# Binding an acidic strand edge on 6-carboxy-5,6,7,8-tetrahydropterin synthase

An exposed β-strand offers backbone hydrogen bonds, but water already satisfies them, so a binder must also suit the surrounding side chains. At this site on 6-carboxy-5,6,7,8-tetrahydropterin synthase, those were a mixture of aromatic rings and glutamates, with helices and loops alongside.

Target sequence: MEEVKIKEFVSLTKTYRFSAGHRLYIKELSEEENFRIFDTCSNPNGHGHDYYVHVKVAGDIDPESGMILNLQELDETVNIVIDELDHRRLDIEVPYFEVNQPTGENIAKYMWERIKPDLGDKLIHLKLSETSNSYFEYYEEDNYPYER

Starting sequence of the 84-residue minibinder: MEVEVIQDGNSLIIRVTKNEGKKVIRRSLIPGASLFQLTLGDVSAEVSFLDKKDSDDPFLRDVTVKAKDSDGKEITIKKTARRQ

Structure prediction before any mutation:
């Protein structure tokens, strides 16, 4: 008698929050030129946002545990990155952002790249929201049977 | 390699495709400059997103993507997007 295995592909999104400051500027340009490109975002004193990070994971349900992954391990993985960013001036205090502008795109990319090694193919989508009604999504399309 | 810049309503999609992989940034289409890089395998794509200040329409934004791969292939895409 052949054993029939039923695989269910499901997804889970967890939301995390942090606050950070940043300045958007190009070091090689004058303050006047930076203001022309970035407007007030180039203010030398910086400015802050509240960020919401939506981390979406997906995969087969493990028949023994009934779970895609251990949620506590997910939180631990993501919170390591959150702790690096929270209450920081990103362009000054976070080495990655000393040479990469802390735009929403780069923050989303950074967080993806920091958590992807631990989550592997289960990490399918990351969305970063700023309190200014801006959002940035970072994902790899082929790993996701996609509906947002 | 392929590079696409697509406006979907008030969202902008930048997609890099190489072999079977696709890397995507999707963002809301709001004012404000942004400079960033997308990478996928041997592809490096530099993206700029700037207000189109020399236009009669203040809601226009210029998007430029310059991508290279390890074979020395280069793609430049320029697109003007408009916030509604």

All structures and outcomes here were computed rather than measured.

In the starting model, the binder's third strand and the beginning of the next loop, Lys22 to Ser28, paired with the target from Glu141 back to Tyr135. Its fourth strand lay near target Glu105. Each trial edited the binder and was compared with the parent sequence, meaning the best design up to that point.

## The paired strand and its adjoining loop

In trial 1, the predicted effect of Ile25Thr + Ser28Ala on binding was strongly negative. Binder Ile25 had rested against target Glu105 and Tyr138, while the Ser28 hydroxyl hydrogen-bonded to the backbone of target Tyr135. The variant could not be placed reliably on the target. Threonine offers less nonpolar surface and alanine has no hydroxyl, but this trial could not separate the two losses.

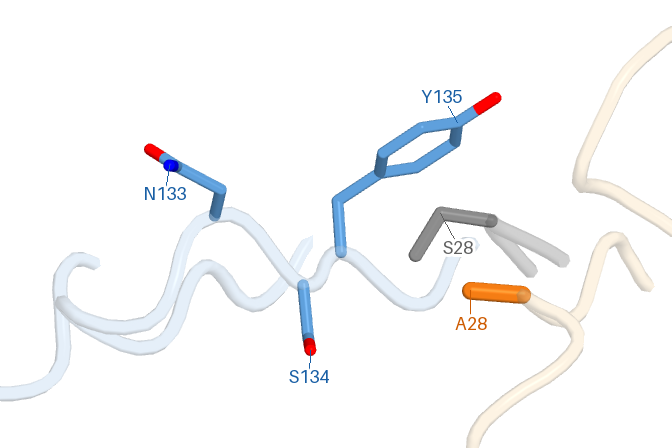
Ser28Ala is overlaid on the parent's pose, with the old side chain in gray, the new one in orange, and target Asn133, Ser134 and Tyr135 in blue. Here and below, any dashes link polar atoms that lie close in one sampled model; only those that persist from model to model count as bonds in the text.

Carrying Ile25Leu + Ala33Asp, the modelled complex of trial 2 appeared far less stable than the parent's. Binder Ala33 had touched target Ile37 and Phe38, a nonpolar patch where a carboxylate would probably be costly. Leucine also changed the shape presented to target Glu105 and Tyr138. No dependable pose emerged, and either edit could have been responsible.

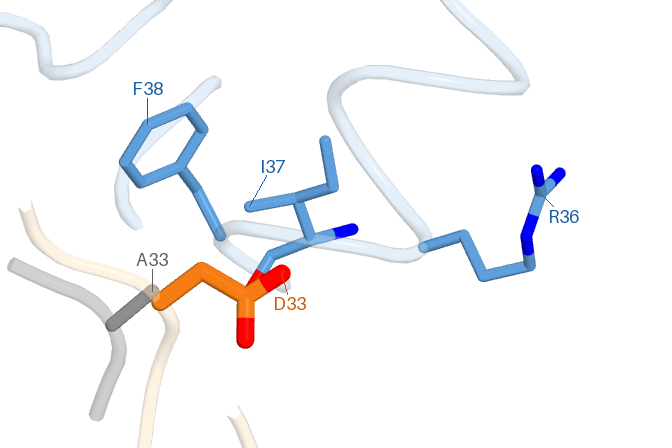
Ala33Asp is superimposed on the parent's pose beside target Arg36, Ile37 and Phe38.

Val24Leu was evaluated in trial 3, and the prediction was very unfavorable. Binder Val24 had paired its backbone with target Tyr139 and set its side chain against Tyr139 and Glu141; the leucine variant's position was uncertain. Valine branches at its β-carbon and favors strands, so even this conservative exchange may have disturbed the pairing or crowded the neighbors.

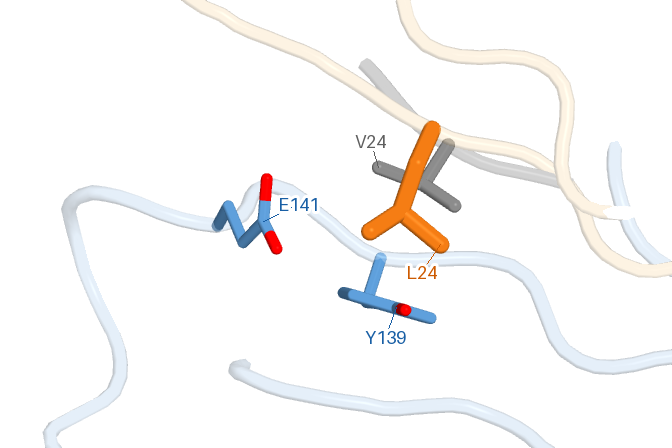
Val24Leu is laid onto the parent's pose near target Tyr139 and Glu141.

The likely effect of Arg27Tyr, in trial 4, was much weaker predicted binding. Binder Arg27 had formed a salt bridge with target Glu105 while lying against Phe136. Tyrosine could in principle meet the ring, but it cannot supply the positive charge, which may be why the variant found no convincing placement.

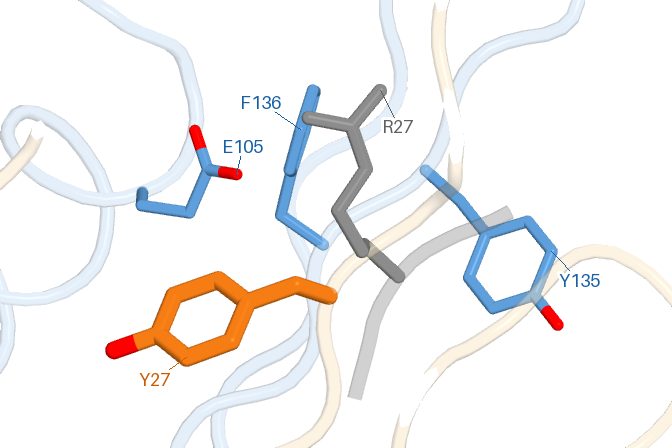
Arg27Tyr is overlaid on the parent's pose with target Glu105, Tyr135 and Phe136.

With Ser28Ala alone swapped in for trial 5, the design ended up a far weaker predicted binder. No trustworthy complex was obtained. Alanine retains the backbone groups that paired with target Tyr135, so the missing hydroxyl and its hydrogen bond were the likely cause. This edit was enough to produce a loss like that of trial 1, leaving the effect of Ile25Thr unknown.

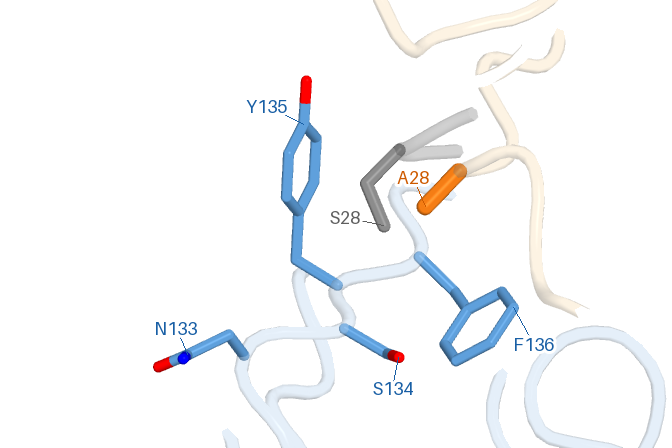
Ser28Ala is placed on the parent's pose alongside target Asn133, Ser134, Tyr135 and Phe136.

In trial 6, the computed effect of Leu29Glu on binding was strongly positive. Binder Leu29 had made no lasting contact with the target, and the glutamate only grazed target Asn133 and Ser134, too little to explain so large a gain. A polar residue may have suited this loop better, and the neighboring Ser28 now also hydrogen-bonded to the backbone of target Asn133. Leu29Glu entered the parent sequence.

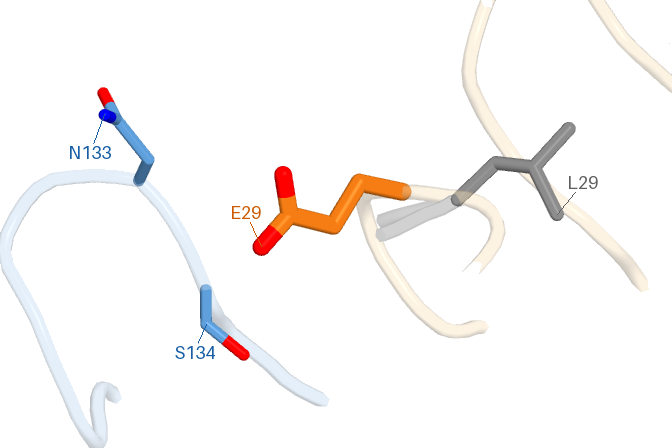
Leu29Glu is shown beside target Asn133 and Ser134.

With Arg15Val + Ser28Phe, the predicted complex of trial 7 looked much less stable than that of the new parent sequence. Binder Arg15, on the second strand, had made a salt bridge with target Glu141, which valine cannot do. Phenylalanine put a bulky ring where the Ser28 hydroxyl had met the target backbone. The variant's pose was unresolved, as was each edit's share of the loss.

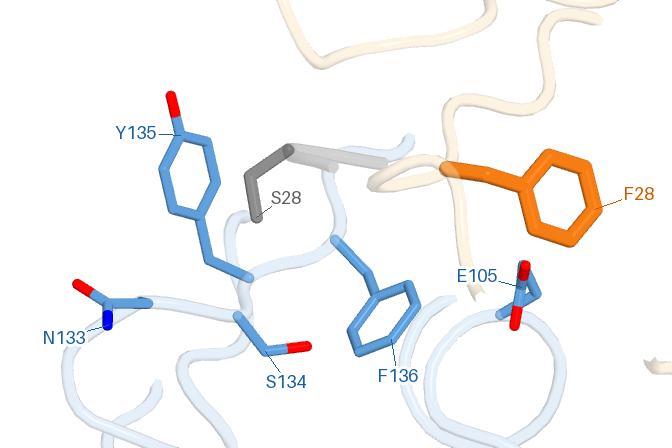
Ser28Phe is superimposed on the parent's pose among target Glu105 and Asn133 through Phe136.

## The two ends of the strand pairing

Trial 8 assessed Gly21Lys, and the computed verdict on binding was favorable. Neither residue held a steady contact with the target, although elsewhere binder Glu29 settled against target Asn133 and binder Leu38 against target Lys109. The benefit was presumably indirect: replacing a flexible glycine may have steadied the start of the third strand. Gly21Lys was carried forward.

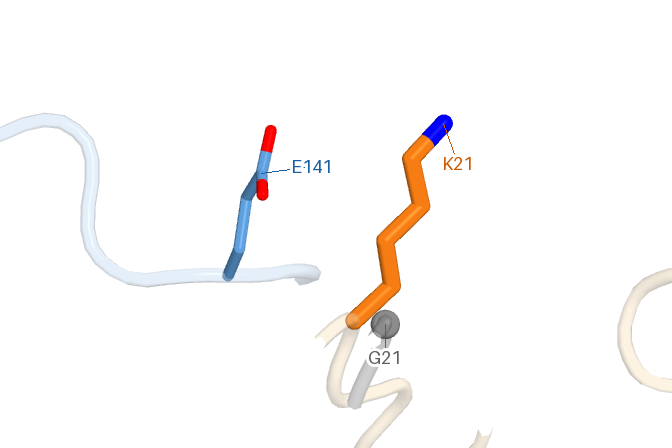
Gly21Lys is shown with target Glu141.

Predicted affinity following Ser28Glu, in trial 9, turned out far lower. The glutamate kept the backbone pairing and packing with target Tyr135, but lost serine's side-chain hydrogen bonds to the backbones of Asn133 and Tyr135. Binder Glu29 also left Asn133, and a new salt bridge from binder Lys22 to target Glu141 did not compensate. Together with Ser28Ala, this suggested that position 28 needed its small hydroxyl.

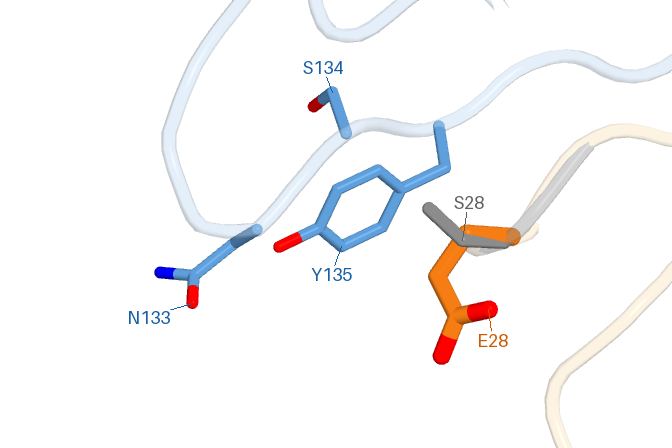
Ser28Glu appears next to target Asn133, Ser134 and Tyr135.

Lys21His, in trial 10, was expected to make binding neither appreciably stronger nor weaker. Histidine touched and hydrogen-bonded to target Asp142, whereas lysine had no regular partner. The tie fitted the idea that replacing glycine mattered more here than any particular contact. The parent sequence kept Lys21.

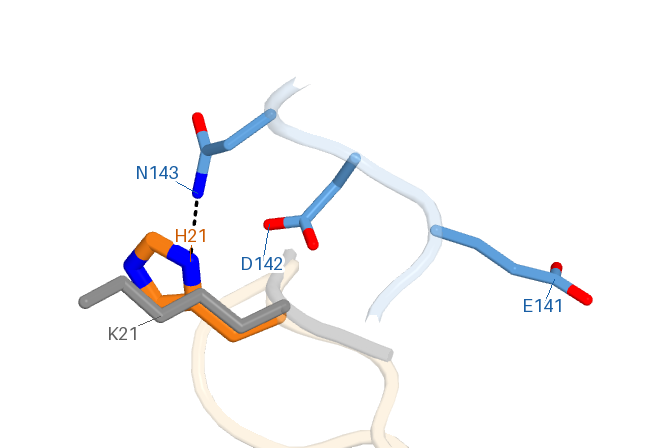
Lys21His is drawn with target Glu141, Asp142 and Asn143.

## The fourth strand and the salt bridges beside it

Once Ala33Trp + Phe36Asn went in for trial 11, the design was modelled as a much weaker binder. Binder Ala33 had sat against target Ile37, and binder Phe36 had covered target Gln101, Thr103 and Glu105. The variant had no well-defined bound arrangement. Tryptophan may have been too large for the first site, asparagine too small and polar for the second, or both.

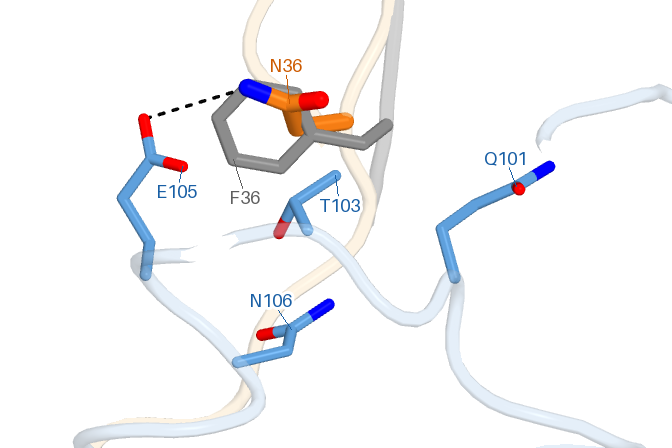
Phe36Asn is shown among target Gln101, Thr103, Glu105 and Asn106.

In trial 12, the predicted effect of Lys22Arg on binding was essentially neutral. Arginine preserved the backbone hydrogen bond to target Glu141 and added packing and a salt bridge there, while binder Lys21 gained a salt bridge with target Asp142. Surface ion pairs often barely repay the cost of displacing water and fixing flexible side chains, which may have applied here. The edit was not retained.

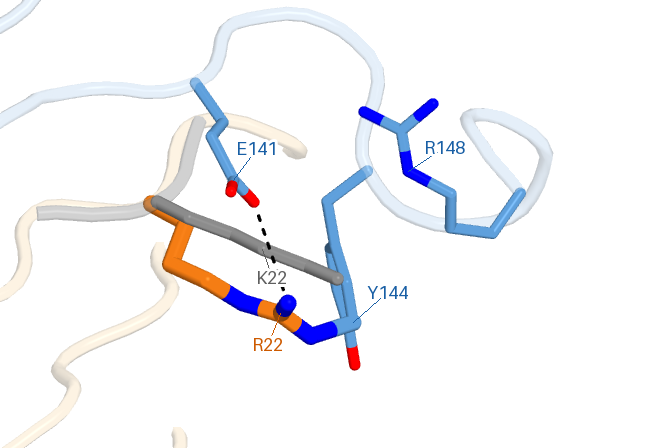
Lys22Arg appears with target Glu141, Tyr144 and Arg148.

Bearing Arg27Ile + Leu35Glu, the computed complex of trial 13 appeared far less stable than the parent's. Isoleucine removed the charge that had paired with target Glu105, and glutamate introduced a charge where binder Leu35 had nestled against target Ile26 and Ile37. Both were plausible liabilities, but the edits came together and gave no reliable pose to inspect.

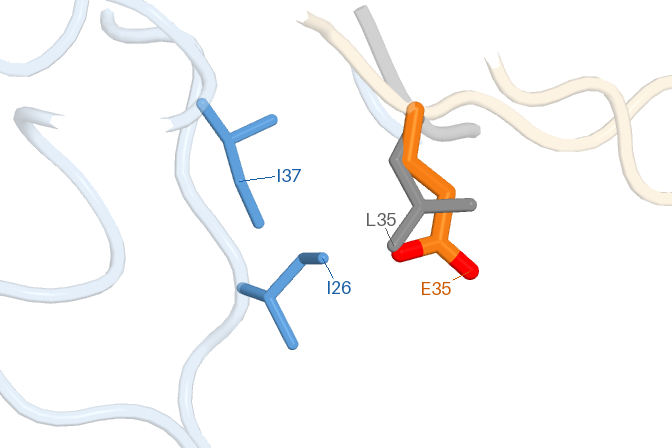
Leu35Glu is laid onto the parent's pose beside target Ile26 and Ile37.

Arg27Met was tested alone in trial 14, and the prediction for binding was strongly unfavorable. Methionine is long and flexible enough to imitate arginine's packing against target Phe136, yet the variant could not be positioned with confidence. Tyrosine, isoleucine and methionine all lack a positive charge, so the simplest inference was that position 27 depended on its salt bridge with target Glu105.

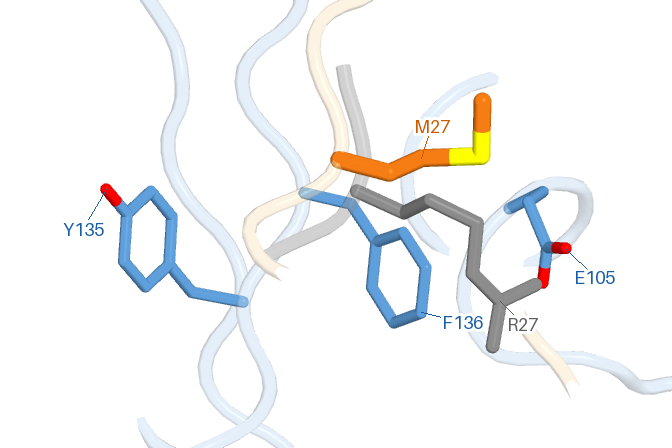
Arg27Met is drawn near target Glu105, Tyr135 and Phe136.

Computed affinity after Leu35Tyr, in trial 15, was about unchanged. Tyrosine stayed against target Ile26 but gave up leucine's contact with target Ile37 and its backbone hydrogen bond to Gln101. Meanwhile, binder Ser34 gained a backbone pairing with target Ile37, and binder Leu38 reached target Asn106. The region seemed able to accommodate a ring by trading contacts. Leu35 remained in the parent sequence.

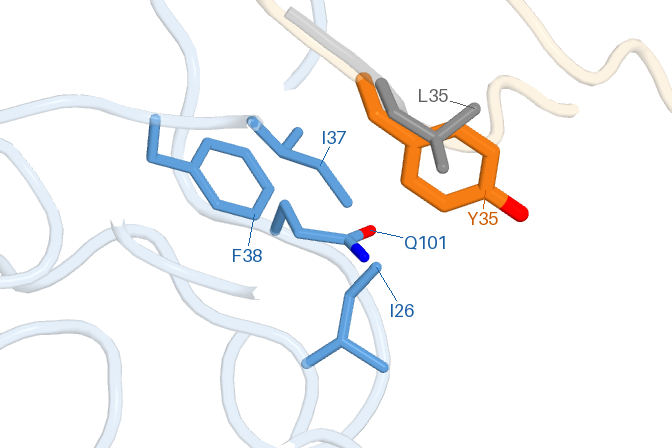
Leu35Tyr is shown with target Ile26, Ile37, Phe38 and Gln101.

The expected result of Glu29His + Phe36Leu, in trial 16, was weaker binding. Histidine leaned on target Ser134 instead of Asn133, and leucine kept target Thr103 and Glu105 but no longer reached Gln101. Binder Leu35 shifted from target Ile37 to Phe38, while binder Leu38 and Leu40 lost target Lys109 and Tyr138, respectively. This suggested a looser fourth strand, though neither edit could be singled out.

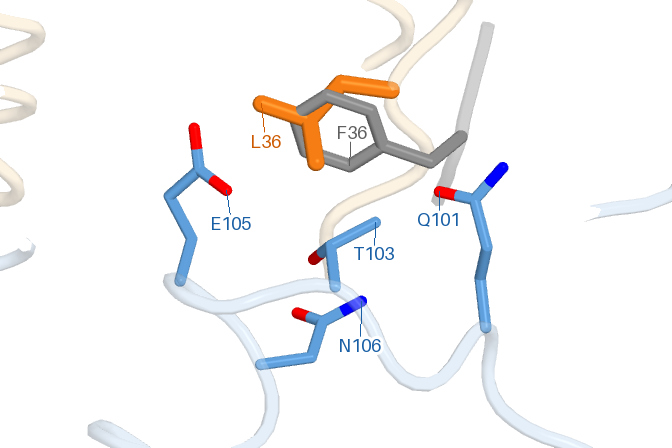
Phe36Leu appears among target Gln101, Thr103, Glu105 and Asn106.

## The charged rim and the central packing

With Gly32Lys + Phe59Asn swapped in for trial 17, the design became a stronger predicted binder. Binder Gly32 had lacked a stable partner, whereas lysine reached from the loop to form a salt bridge with target Asp39. Binder position 59 had no sustained target contact before or after, although a polar residue may have suited its loop. The salt bridge was the visible gain, but its contribution was not isolated. Both edits joined the parent sequence.

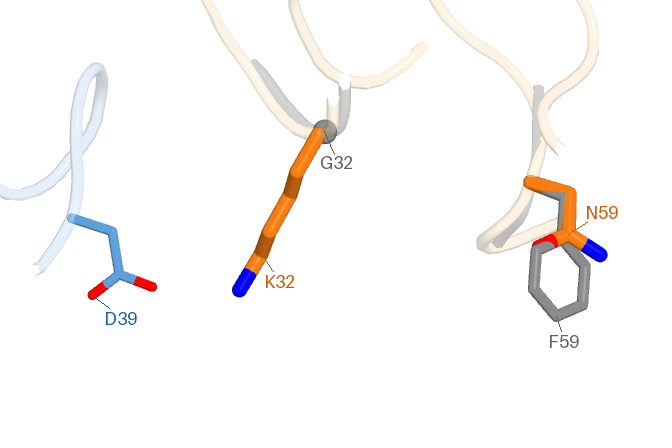
Gly32Lys + Phe59Asn is shown with target Asp39.

In trial 18, the modelled effect of Leu50Asp on binding was roughly neutral. Binder Leu50, on the fifth strand, had only brushed target Arg36, and aspartate formed a salt bridge with it. Binder Val24 also gained contact with target Glu141, but the bridge from binder Lys32 to target Asp39 disappeared. The changes may have cancelled, and the parent sequence kept Leu50.

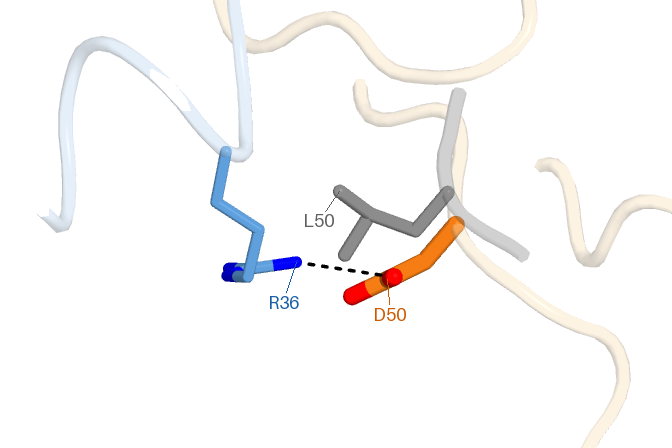
Leu50Asp is drawn beside target Arg36.

Predicted affinity following Ile25Asp + Gln37Glu, in trial 19, came out far lower. Binder Ile25 had lain against target Glu105 and Tyr138, and the backbone of binder Gln37 had hydrogen-bonded to target Gln101 and Asn106. No credible pose remained. Lost nonpolar packing and repulsion from target Glu105 were reasonable explanations, but the cost could not be divided between the two new carboxylates.

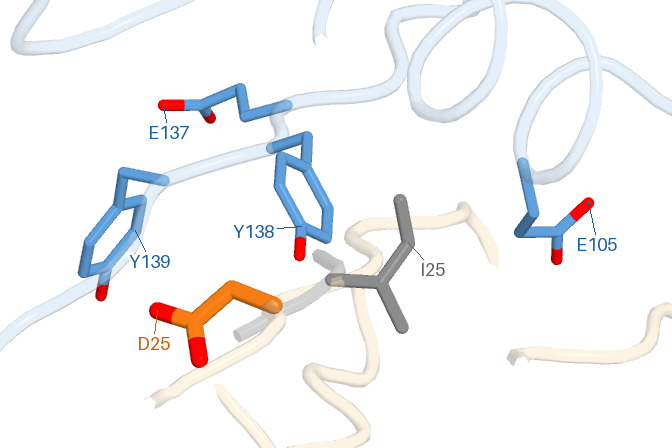
Ile25Asp is overlaid on the parent's pose with target Glu105, Glu137, Tyr138 and Tyr139.

## The interface as a whole

The best design was that of trial 17, which carried Gly21Lys + Leu29Glu + Gly32Lys + Phe59Asn relative to the start. It was predicted to bind far better than the starting design, and its interface was modelled with confidence.

Final sequence: MEVEVIQDGNSLIIRVTKNEKKKVIRRSEIPKASLFQLTLGDVSAEVSFLDKKDSDDPNLRDVTVKAKDSDGKEITIKKTARRQ

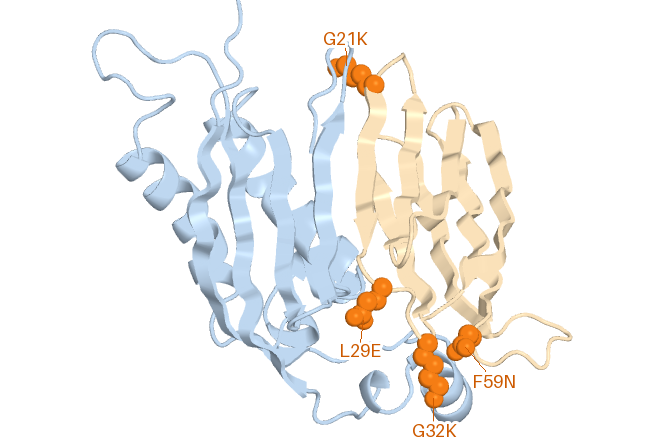
The whole final complex is shown with the target in pale blue, the binder in pale orange, and the side chains that differ from the start as orange spheres.

The predictions favored a binder whose positions 22, 24, 26 and 28 paired backbone to backbone with target Glu141, Tyr139, Glu137 and Tyr135. The clearest side-chain preferences were β-branched valine at 24, positively charged arginine at 27 facing target Glu105, and serine at 28 with its hydroxyl on the target backbone. Binder Lys23 and Arg26 matched target Glu140 and Glu137, although neither was varied.

Beside that strand, the favored designs kept nonpolar binder residues: Ile25 against target Tyr138, a small Ala33 against target Ile37, leucine or an aromatic tyrosine at 35 against target Ile26, and Phe36 across target Gln101, Thr103 and Glu105. The evidence for positions 25, 33 and 36 came only from paired edits. At the binder's margins, the predictions preferred glutamate to leucine at 29, lysine or histidine to glycine at 21, and Lys32 together with Asn59.

They argued against removing the hydroxyl at 28 or the charge at 27, against lengthening Val24 to leucine and, less certainly, against placing carboxylates at the nonpolar positions 25, 33 and 35. Extra polar contacts at the rim did not reliably improve predicted binding, so the central strand pairing and its closely fitted side chains were the features to preserve first.